A lysine near the end of a helix, with an aspartate right beside it, marks this site on bacterial alkylmercury lyase. The helix turns through a glycine loop into a strand, and a neighboring helix adds leucines and an arginine. The binder is an antibody Fv. Every structure and binding outcome here comes from computation, not experiment.

Target: MRIEVFYIAGCPNAQPTVERVAGVLKDLGITAEIVQLPVSDPASASAIRFLGSPTIHVNGVDAEPSARTFNQFGLMCRTYLEGPRSEGVPSTGLIRQALLEALSPREPKMGETR

Starting antibody: VH: QVQLQESGPGLVKPSETLSLTCTVSGGSINDKWVNWGWIRQPPGKGLEWIGSIDDDGSTNYNPSLKSRVTISVDTSKNQFSLKMNSMTAADTAVYYCARRDFEFNSKTNTLSQTPKTYWGQGTLVTVSS VL: QSALTQPPSVSGAPGQRVAISCTGSSANIGVADNVHWYQQLPRTAPKLLIYGSDKRASGVPDRFSGSQSGTSASLVITGLQPEDEADYFCQSLDTNLDARVFGTGTKVTVL

Predicted starting complex, target first:
Amino acid sequence: MRIEVFYIAGCPNAQPTVERVAGVLKDLGITAEIVQLPVSDPASASAIRFLGSPTIHVNGVDAEPSARTFNQFGLMCRTYLEGPRSEGVPSTGLIRQALLEALSPREPKMGETR
Amino acid sequence: QVQLQESGPGLVKPSETLSLTCTVSGGSINDKWVNWGWIRQPPGKGLEWIGSIDDDGSTNYNPSLKSRVTISVDTSKNQFSLKMNSMTAADTAVYYCARRDFEFNSKTNTLSQTPKTYWGQGTLVTVSS
Amino acid sequence: QSALTQPPSVSGAPGQRVAISCTGSSANIGVADNVHWYQQLPRTAPKLLIYGSDKRASGVPDRFSGSQSGTSASLVITGLQPEDEADYFCQSLDTNLDARVFGTGTKVTVL
Repeated sequence: MRIEVFYIAGCPNAQPTVERVAGVLKDLGITAEIVQLPVSDPASASAIRFLGSPTIHVNGVDAEPSARTFNQFGLMCRTYLEGPRSEGVPSTGLIRQALLEALSPREPKMGETR
Repeated sequence: QVQLQESGPGLVKPSETLSLTCTVSGGSINDKWVNWGWIRQPPGKGLEWIGSIDDDGSTNYNPSLKSRVTISVDTSKNQFSLKMNSMTAADTAVYYCARRDFEFNSKTNTLSQTPKTYWGQGTLVTVSS
Repeated sequence: QSALTQPPSVSGAPGQRVAISCTGSSANIGVADNVHWYQQLPRTAPKLLIYGSDKRASGVPDRFSGSQSGTSASLVITGLQPEDEADYFCQSLDTNLDARVFGTGTKVTVL
């Protein structure tokens, strides 16, 4: 399992996001690589589907399910809507669900192609 | 060296609430990158994970027990505790507290589990009329 | 939900090899390197033997080894010794339950 945390330079929420991911991994009792990657230009933001700082990908997929169809990529701050509040760091619950989904194997069906 | 010791009643009546405390010595309940847990073992049977509390206060519980279990921390006493409501004879078991240590390297963003765990010696709780 | 399945008992003479299976599903053992093994001597607390499916804990002799393949894990004891007579439990994360699950336990008897 590969976890990528994308950020823009000077983002105050980048390191707190990495530490929150590590805390969730600790609570799950598993280990994984957490890679912190800067995004410095709009072309890079589009290429990686960067929806603002910080963005978490788990196995190349955005950790927030509702955001996976968004296409407004850019060098900006990202807010996470957790009920009635918006936050600059993803909640432990969002992260936990994304990690559990990535760890849950999907059995291939007969005739399913890649 | 970290040591854990369970304390509480050895006998509980059916339908009452069990309250157990784990006292930590040689370490701190406020240590970072640790997970504090409760595990039980009915006599002659296997181990069952009850739940855990981490250093930021987050709890996780066995779904089969979740409706009647609470794990909490008392930082002033260097302790964490288990409360379990609605006890029945099926809850008769040896109860263990435990600690798992992790290391986080902020330079490499690497979380690793250490090769050590800490367990209390266990306390038998009997549920009987 | 259900515990991970282990044989109730295995036995061997001193010096022999014994293996303990731990059978689960794609939701637990089939998930990453997350199988742990515990040794429990009579009337004592469990002791960590193997973590992360194949790593030995501090002070564990190299005659203990762990492995994982598919939805099963195995603990192997080579050069069996009288002090290895104990109960052995596997443990895994279960991602469907979001919980830790233990195996049913295996008693190792040294003949």

Numbering is sequential along each chain. Antibody residues carry H: for heavy or L: for light, and target residues have no prefix. Initially, H:Asp54 and H:Asp55 form salt bridges with the lysine, Lys26, while CDR-H3 spans helix and strand and the light chain covers Leu28, Leu100 and Leu103. Each mutant is built on the parent, the best design so far.

## Mutant 1: H:Phe104 and L:Arg100

H:Phe104 to Gln removes a ring resting on Ala22, and L:Arg100 to Ser removes a side chain that hydrogen-bonds to the Asp27 backbone. The pair is predicted to be strongly unfavorable for binding. No reliable complex emerges, so contacts cannot explain the loss.

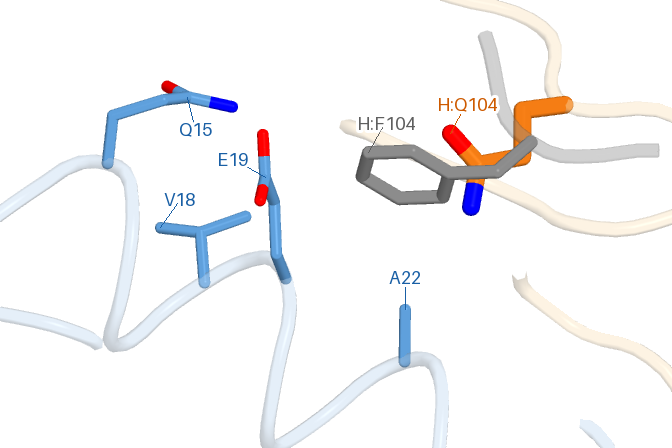
H:Phe104 to Gln near Val18 and Ala22, with the old side chain gray, the new one orange and target residues blue. In every panel, a dashed line is a polar contact in that particular model; the discussion ignores those that don't recur across predictions.

## Mutant 2: H:Asp55 and L:Thr95

H:Asp55 to His replaces a salt-bridge partner of Lys26. L:Thr95 to Val alters a residue that touches Leu100 and Leu103 and hydrogen-bonds to Ser104. By prediction this is likely an improvement, and it becomes the parent.

The histidine makes no lasting contact, but the valine lies against Leu100, Leu103 and Ser104. Trading a hydroxyl for a methyl plausibly suits this greasy patch. Elsewhere, H:Lys32 pairs with Glu19 and L:Asn34 reaches Ile30, which may also contribute.

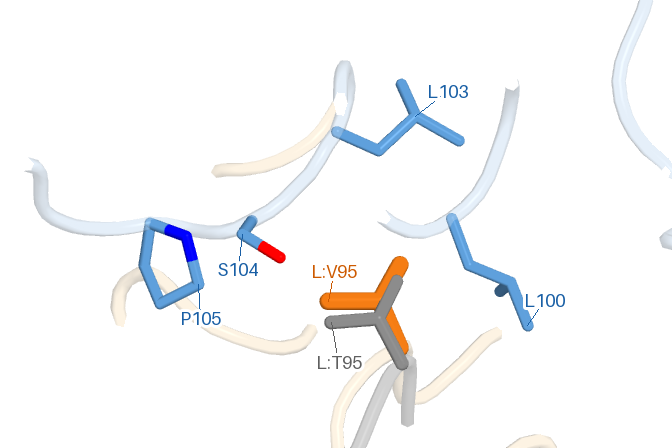
L:Thr95 to Val beside Leu100, Leu103 and Ser104.

## Mutant 3: H:Phe102 and L:Asn34

H:Phe102 to Asn takes a ring off Lys26 and Gly29, and L:Asn34 to Gly deletes the side chain touching Ile30. The variant is expected to bind much more weakly than the parent. Its placement is uncertain, so lost packing around the glycine loop is only a guess at the cause.

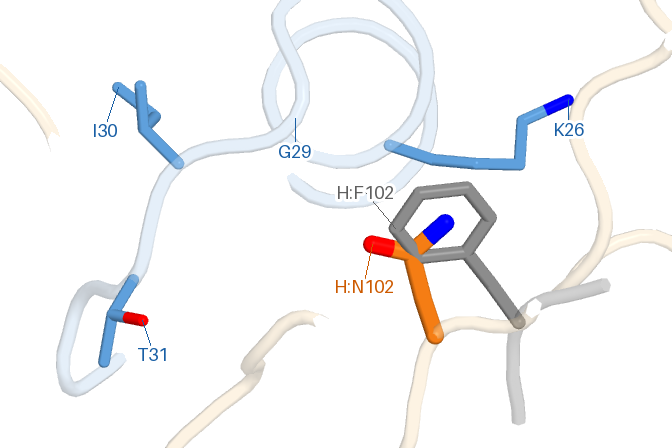
H:Phe102 to Asn near Lys26 and Gly29.

## Mutant 4: H:Ser112 and L:Leu93

H:Ser112 to Ala changes a residue that grazes Thr31, and L:Leu93 to Asp changes one seated on Leu28. Together they are computed to be highly unfavorable for binding. The alanine still grazes Thr31, while the aspartate contacts Gly29 instead of Leu28. A carboxylate is probably a poor partner for that leucine.

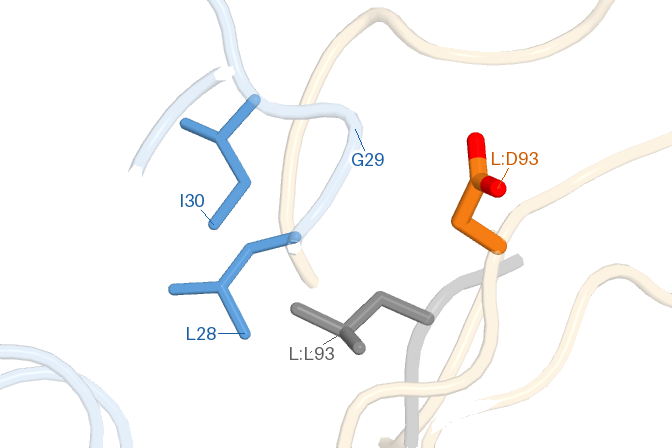
L:Leu93 to Asp beside Leu28, Gly29 and Ile30.

## Mutant 5: H:Asp54 and H:Leu111

H:Asp54 to Leu removes a charge that pairs with Lys26 but sits near the like-charged Asp27. H:Leu111 to Val shortens a residue that covers Leu25 and Lys26 and shares a backbone hydrogen bond with Ala32. As modelled, this is likely a major setback.

The antibody shifts, with H:Leu54 only brushing Gly23 and H:Val111 moving onto Ile34. Any relief of repulsion seems outweighed by the lost salt bridge and helix packing.

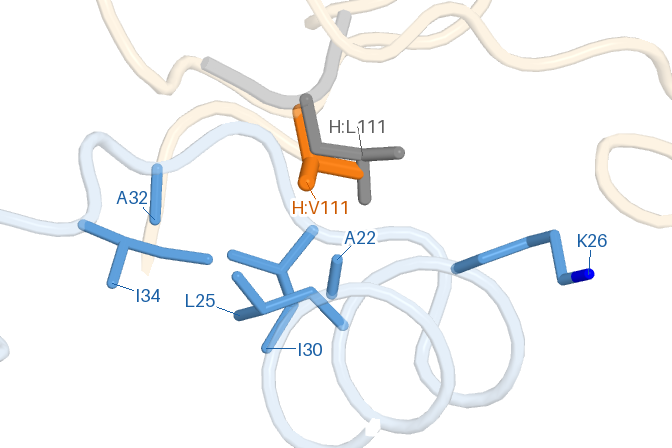
H:Leu111 to Val among Leu25, Lys26, Ala32 and Ile34.

## Mutant 6: H:Phe102 and H:Asn109

H:Phe102 to Met replaces the ring on Lys26 and Gly29. H:Asn109 to Ser shrinks a residue that touches Val18 and Ile34 and hydrogen-bonds to Gln36 and the Ile34 backbone. The variant is predicted to show far weaker binding than the parent.

In a shifted complex, the methionine keeps only Lys26, the serine makes a backbone hydrogen bond with Gln36, and H:Leu111 leaves Leu25 and Lys26. CDR-H3 appears to lose much of its nonpolar grip.

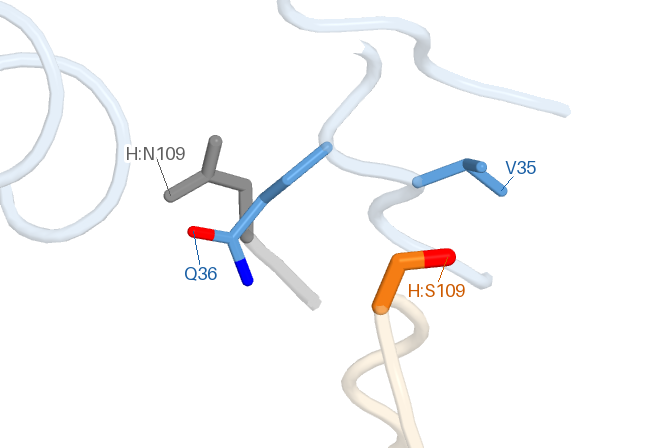
H:Asn109 to Ser near Val35 and Gln36, with the parent overlaid on the new pose.

## Mutant 7: L:Val31 and L:Asp98

L:Val31 to Met lengthens a side chain touching Leu103. L:Asp98 to Tyr replaces an acid that pairs with Arg96 and leans on Leu100. The combination is predicted to be very unfavorable for binding. No dependable arrangement results, leaving crowding and lost charge as conjectures.

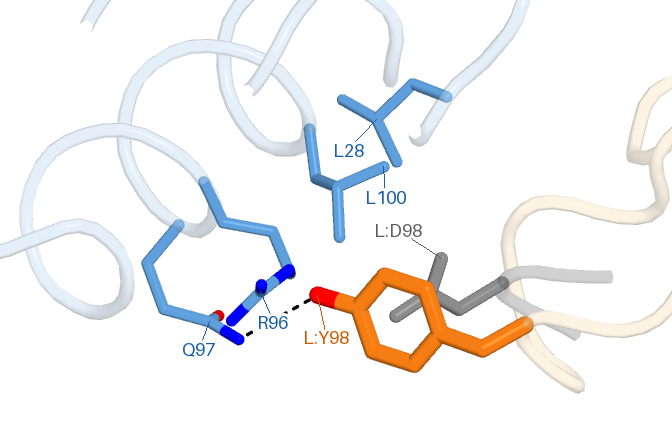
L:Asp98 to Tyr near Arg96 and Leu100.

## Mutant 8: L:Leu93 and L:Asp98

L:Leu93 to Met varies the contact with Leu28, and L:Asp98 to Ile makes the partner of Arg96 and Leu100 nonpolar. A large setback is the likely result, by computation. Both new residues keep their leucine contacts, but the salt bridge disappears and L:Val31 leaves Leu103. A new hydrogen bond from H:Asn60 to Arg96 apparently cannot compensate.

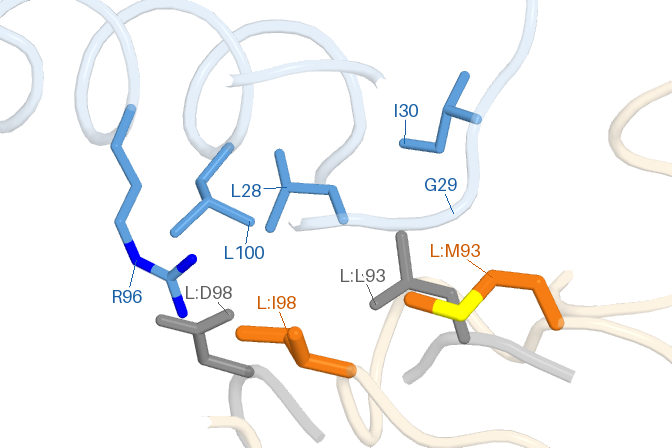
L:Asp98 to Ile and L:Leu93 to Met with Leu28, Arg96 and Leu100.

## Mutant 9: H:Lys32 and H:Phe102

H:Lys32 to Tyr replaces a residue with a salt bridge to Glu19 and a backbone hydrogen bond to Lys26. H:Phe102 to Tyr adds a hydroxyl to the ring on Lys26 and Gly29. Expected binding is much weaker than the parent's.

H:Tyr32 merely skims Lys26, and H:Tyr102 keeps Lys26 but loses Gly29, as methionine does. The loop may fit phenylalanine best, though the lost salt bridge clouds that inference.

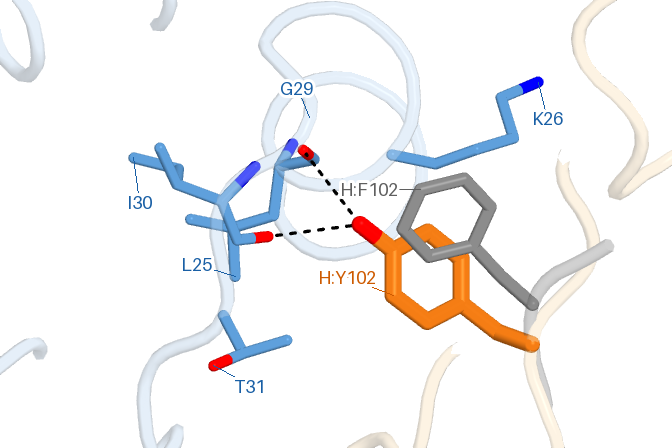
H:Phe102 to Tyr near Lys26, Gly29 and Ile30.

## Mutant 10: L:Ser26 and L:Asn34

L:Ser26 to Thr adds a branch against Pro105, and L:Asn34 to Gly removes the side chain on Ile30. These substitutions are modelled as unfavorable for binding. The threonine hardly reaches Pro105 and the glycine has no stable contact. L:Asp33 now touches Ile30 and hydrogen-bonds to Thr31, perhaps cushioning the loss.

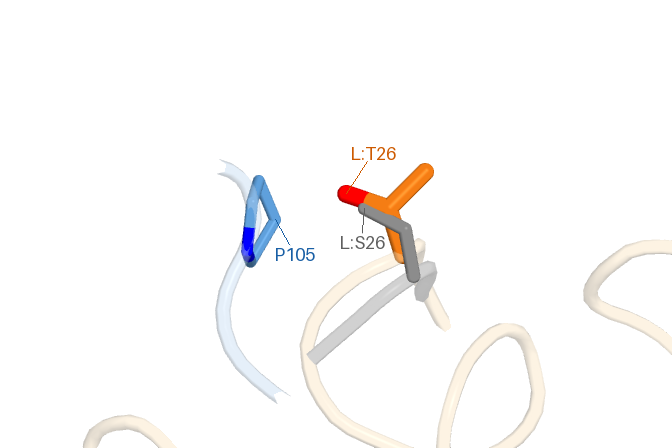
L:Ser26 to Thr beside Pro105.

## Mutant 11: H:Asp54 and L:Ser26

H:Asp54 to His removes an acid paired with Lys26, while L:Ser26 to Asp introduces one at the Pro105 contact. The prediction makes this a likely setback, and a severe one. Without a trustworthy complex, the cause stays open.

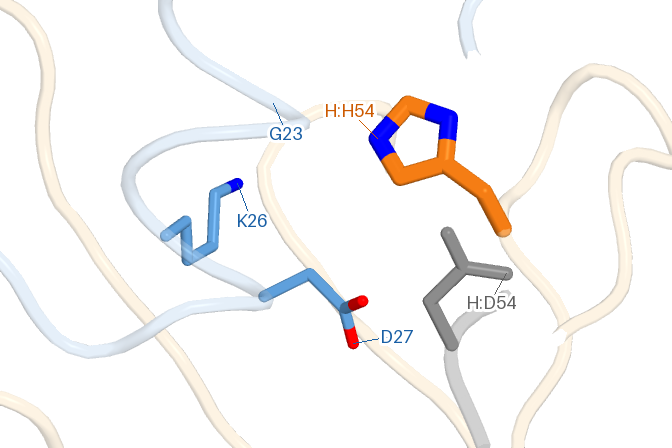
H:Asp54 to His near Gly23, Lys26 and Asp27.

## Mutant 12: H:Asp54 and H:Phe104

H:Asp54 to Asn neutralizes the Lys26 partner while keeping its shape, and H:Phe104 to Leu replaces the ring on Val18 and Ala22. The variant will presumably bind more weakly than the parent, according to the calculation.

The asparagine hydrogen-bonds to the Gly23 backbone, and the leucine finds no consistent contact. New hydrogen bonds from H:Ser52 to Asp27 and from H:Arg100 to the helix backbone seem to repay the lost salt bridge and packing only partly.

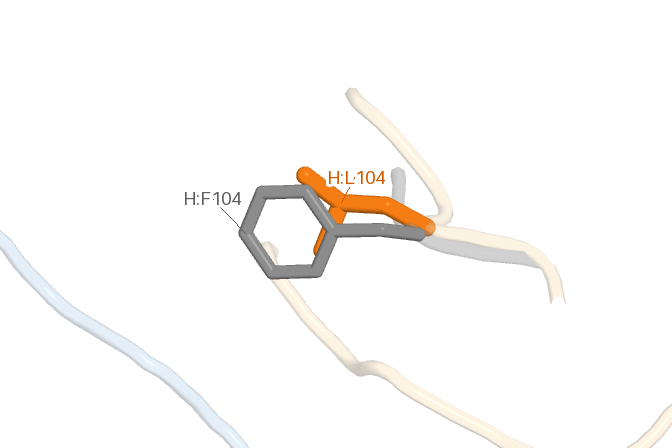
H:Phe104 to Leu, with the parent overlaid on the new pose and no target residue near enough to draw.

## Mutant 13: L:Ser26 and L:Asp98

L:Ser26 to Leu enlarges the residue on Pro105, and L:Asp98 to Glu lengthens the acid at Arg96 and Leu100. The pair is computed to be strongly unfavorable for binding.

Both positions keep their contacts, including the salt bridge, so local interactions do not explain the result. H:Leu111 loses Lys26 and L:Asn34 loses Ile30, suggesting that extra length may disturb the fit elsewhere.

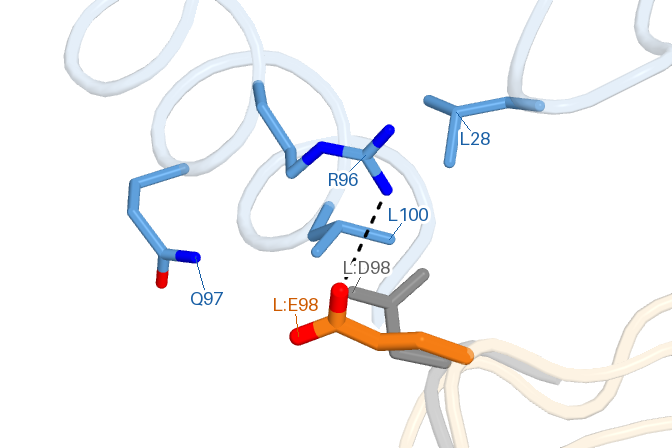
L:Asp98 to Glu near Arg96 and Leu100.

## Mutant 14: H:Asn35 and L:Asn96

H:Asn35 to Leu and L:Asn96 to Arg replace residues that only brush Asp27 and Pro105, respectively. As modelled, this is likely an improvement, and both substitutions carry forward.

The leucine settles against Asp27, the arginine forms a salt bridge with Glu107, and L:Arg100 gains a hydrogen bond to the Leu28 backbone. Marginal positions probably have little to lose, and either new residue could supply the gain.

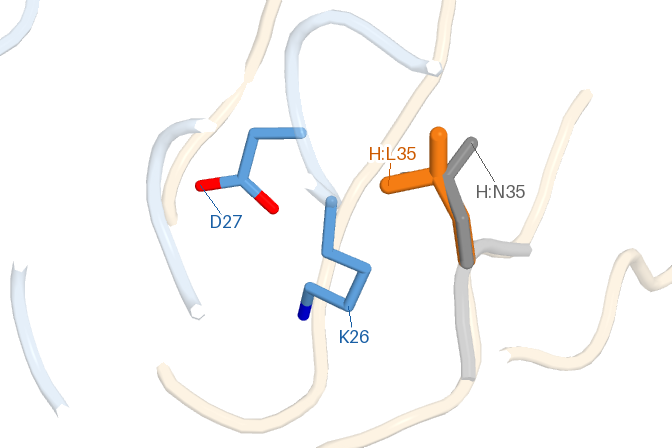
H:Asn35 to Leu beside Lys26 and Asp27.

## Mutant 15: H:His55 and L:Arg100

H:His55 to Asp returns a disengaged position to its starting residue. L:Arg100 to Phe replaces the hydrogen-bond donor to the Leu28 backbone. The variant is expected to bind more strongly than the parent, and takes its place.

H:Asp55 regains its salt bridge with Lys26 and the ring covers Leu28 and Gly29, although H:Lys32 releases Glu19 and Lys26. Phenylalanine offers a broad packing face that the serine of mutant 1 lacks, but the restored charge may matter as much.

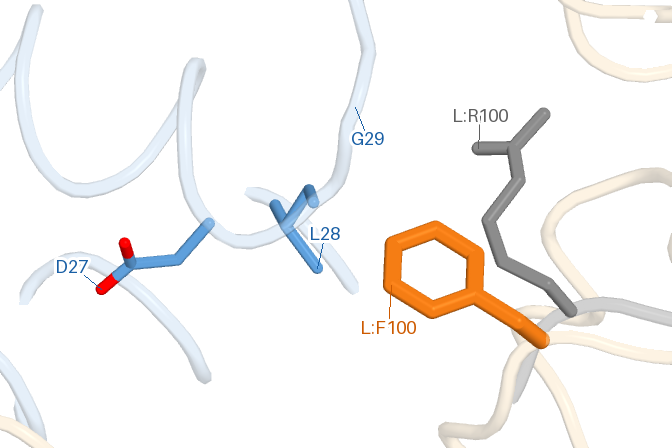
L:Arg100 to Phe near Asp27, Leu28 and Gly29.

## Mutant 16: H:Asn109 and H:Gln113

H:Asn109 to Leu replaces the amide that touches Val18 and Ile34 and hydrogen-bonds to Gln36. H:Gln113 to Val replaces one bonded to the Gly29 backbone. The substitutions are predicted to be favorable for binding, and join the parent.

H:Leu109 gives up Gln36 but keeps its packing and its backbone hydrogen bond with Ile34. H:Val113 meets Ile30, and its backbone hydrogen-bonds to Thr31. Nonpolar side chains plausibly match these valine and isoleucine neighbors, leaving the polar pairing to the main chain.

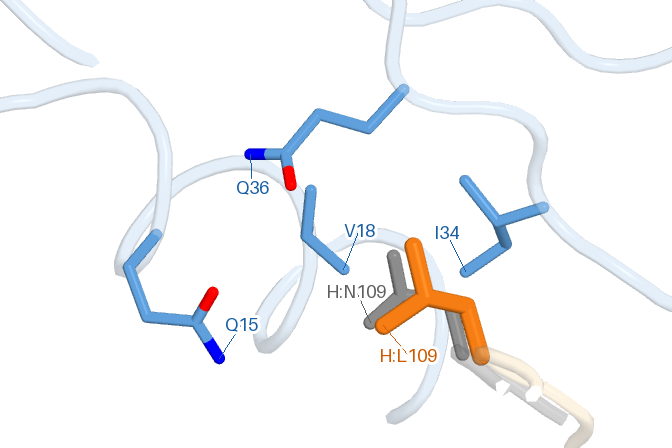
H:Asn109 to Leu among Val18, Ile34 and Gln36.

## Mutant 17: H:Phe104 and L:Leu93

H:Phe104 to Leu trims the residue on Ala22, and L:Leu93 to Thr makes the one on Leu28 smaller and polar. By prediction this is likely a large setback, so the parent stays.

H:Leu104 still touches Ala22, but the threonine trades packing on Leu28 for a hydrogen bond to its backbone, and H:Val113 loses Ile30. Thinner nonpolar cover around the loop is a plausible cause.

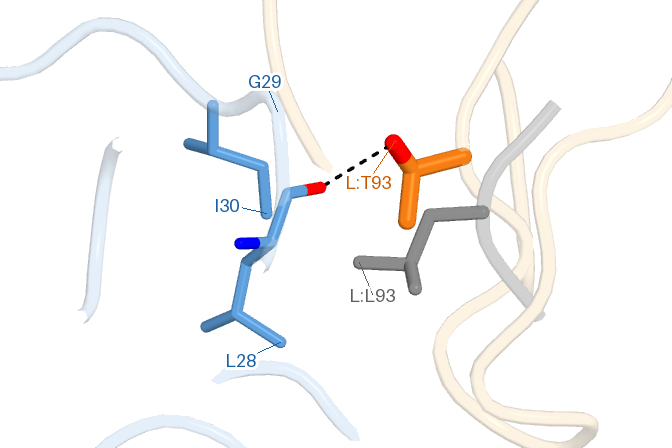
L:Leu93 to Thr beside Leu28, Gly29 and Ile30.

## What the target wants

The best design is mutant 16, predicted to bind far better than the start. It carries H:Asn35 to Leu, H:Asn109 to Leu, H:Gln113 to Val, L:Thr95 to Val, L:Asn96 to Arg and L:Arg100 to Phe.

Final antibody: VH: QVQLQESGPGLVKPSETLSLTCTVSGGSINDKWVLWGWIRQPPGKGLEWIGSIDDDGSTNYNPSLKSRVTISVDTSKNQFSLKMNSMTAADTAVYYCARRDFEFNSKTLTLSVTPKTYWGQGTLVTVSS VL: QSALTQPPSVSGAPGQRVAISCTGSSANIGVADNVHWYQQLPRTAPKLLIYGSDKRASGVPDRFSGSQSGTSASLVITGLQPEDEADYFCQSLDVRLDAFVFGTGTKVTVL

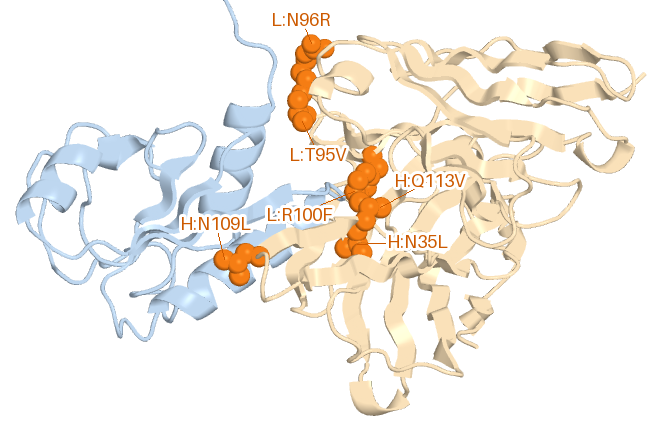
The final complex, with the target pale blue, the antibody pale orange and side chains that differ from the start as orange spheres.

Because substitutions come in pairs, preferences at single positions remain inferences. The predictions favor nonpolar cover from the helix through the glycine loop to the strand: phenylalanine at H:102, H:104 and L:100, leucine at H:35, H:109, H:111 and L:93, and valine at H:113. Backbone hydrogen bonds tie CDR-H3 to Thr31, Ala32 and Ile34, while L:Val31 and L:Val95 suit the leucines of the neighboring helix.

They also favor short acids facing the target's positive charges, H:Asp54 at Lys26 and L:Asp98 at Arg96. H:Asp55 seems more negotiable, since gains accompany both its removal and its return. The role of L:Arg96 is uncertain too, as its salt bridge with Glu107 is not among the final contacts.

The predictions argue against replacing the CDR-H3 phenylalanines, shortening H:Leu111, enlarging L:Ser26, stripping L:Asn34 of its side chain or neutralizing H:Asp54. Even close relatives, such as tyrosine at H:102, methionine at L:93 and glutamate at L:98, appear only in poorer mutants. The favored approach keeps these fitted residues and places nonpolar side chains where polar ones lie beside the target's hydrophobic surface.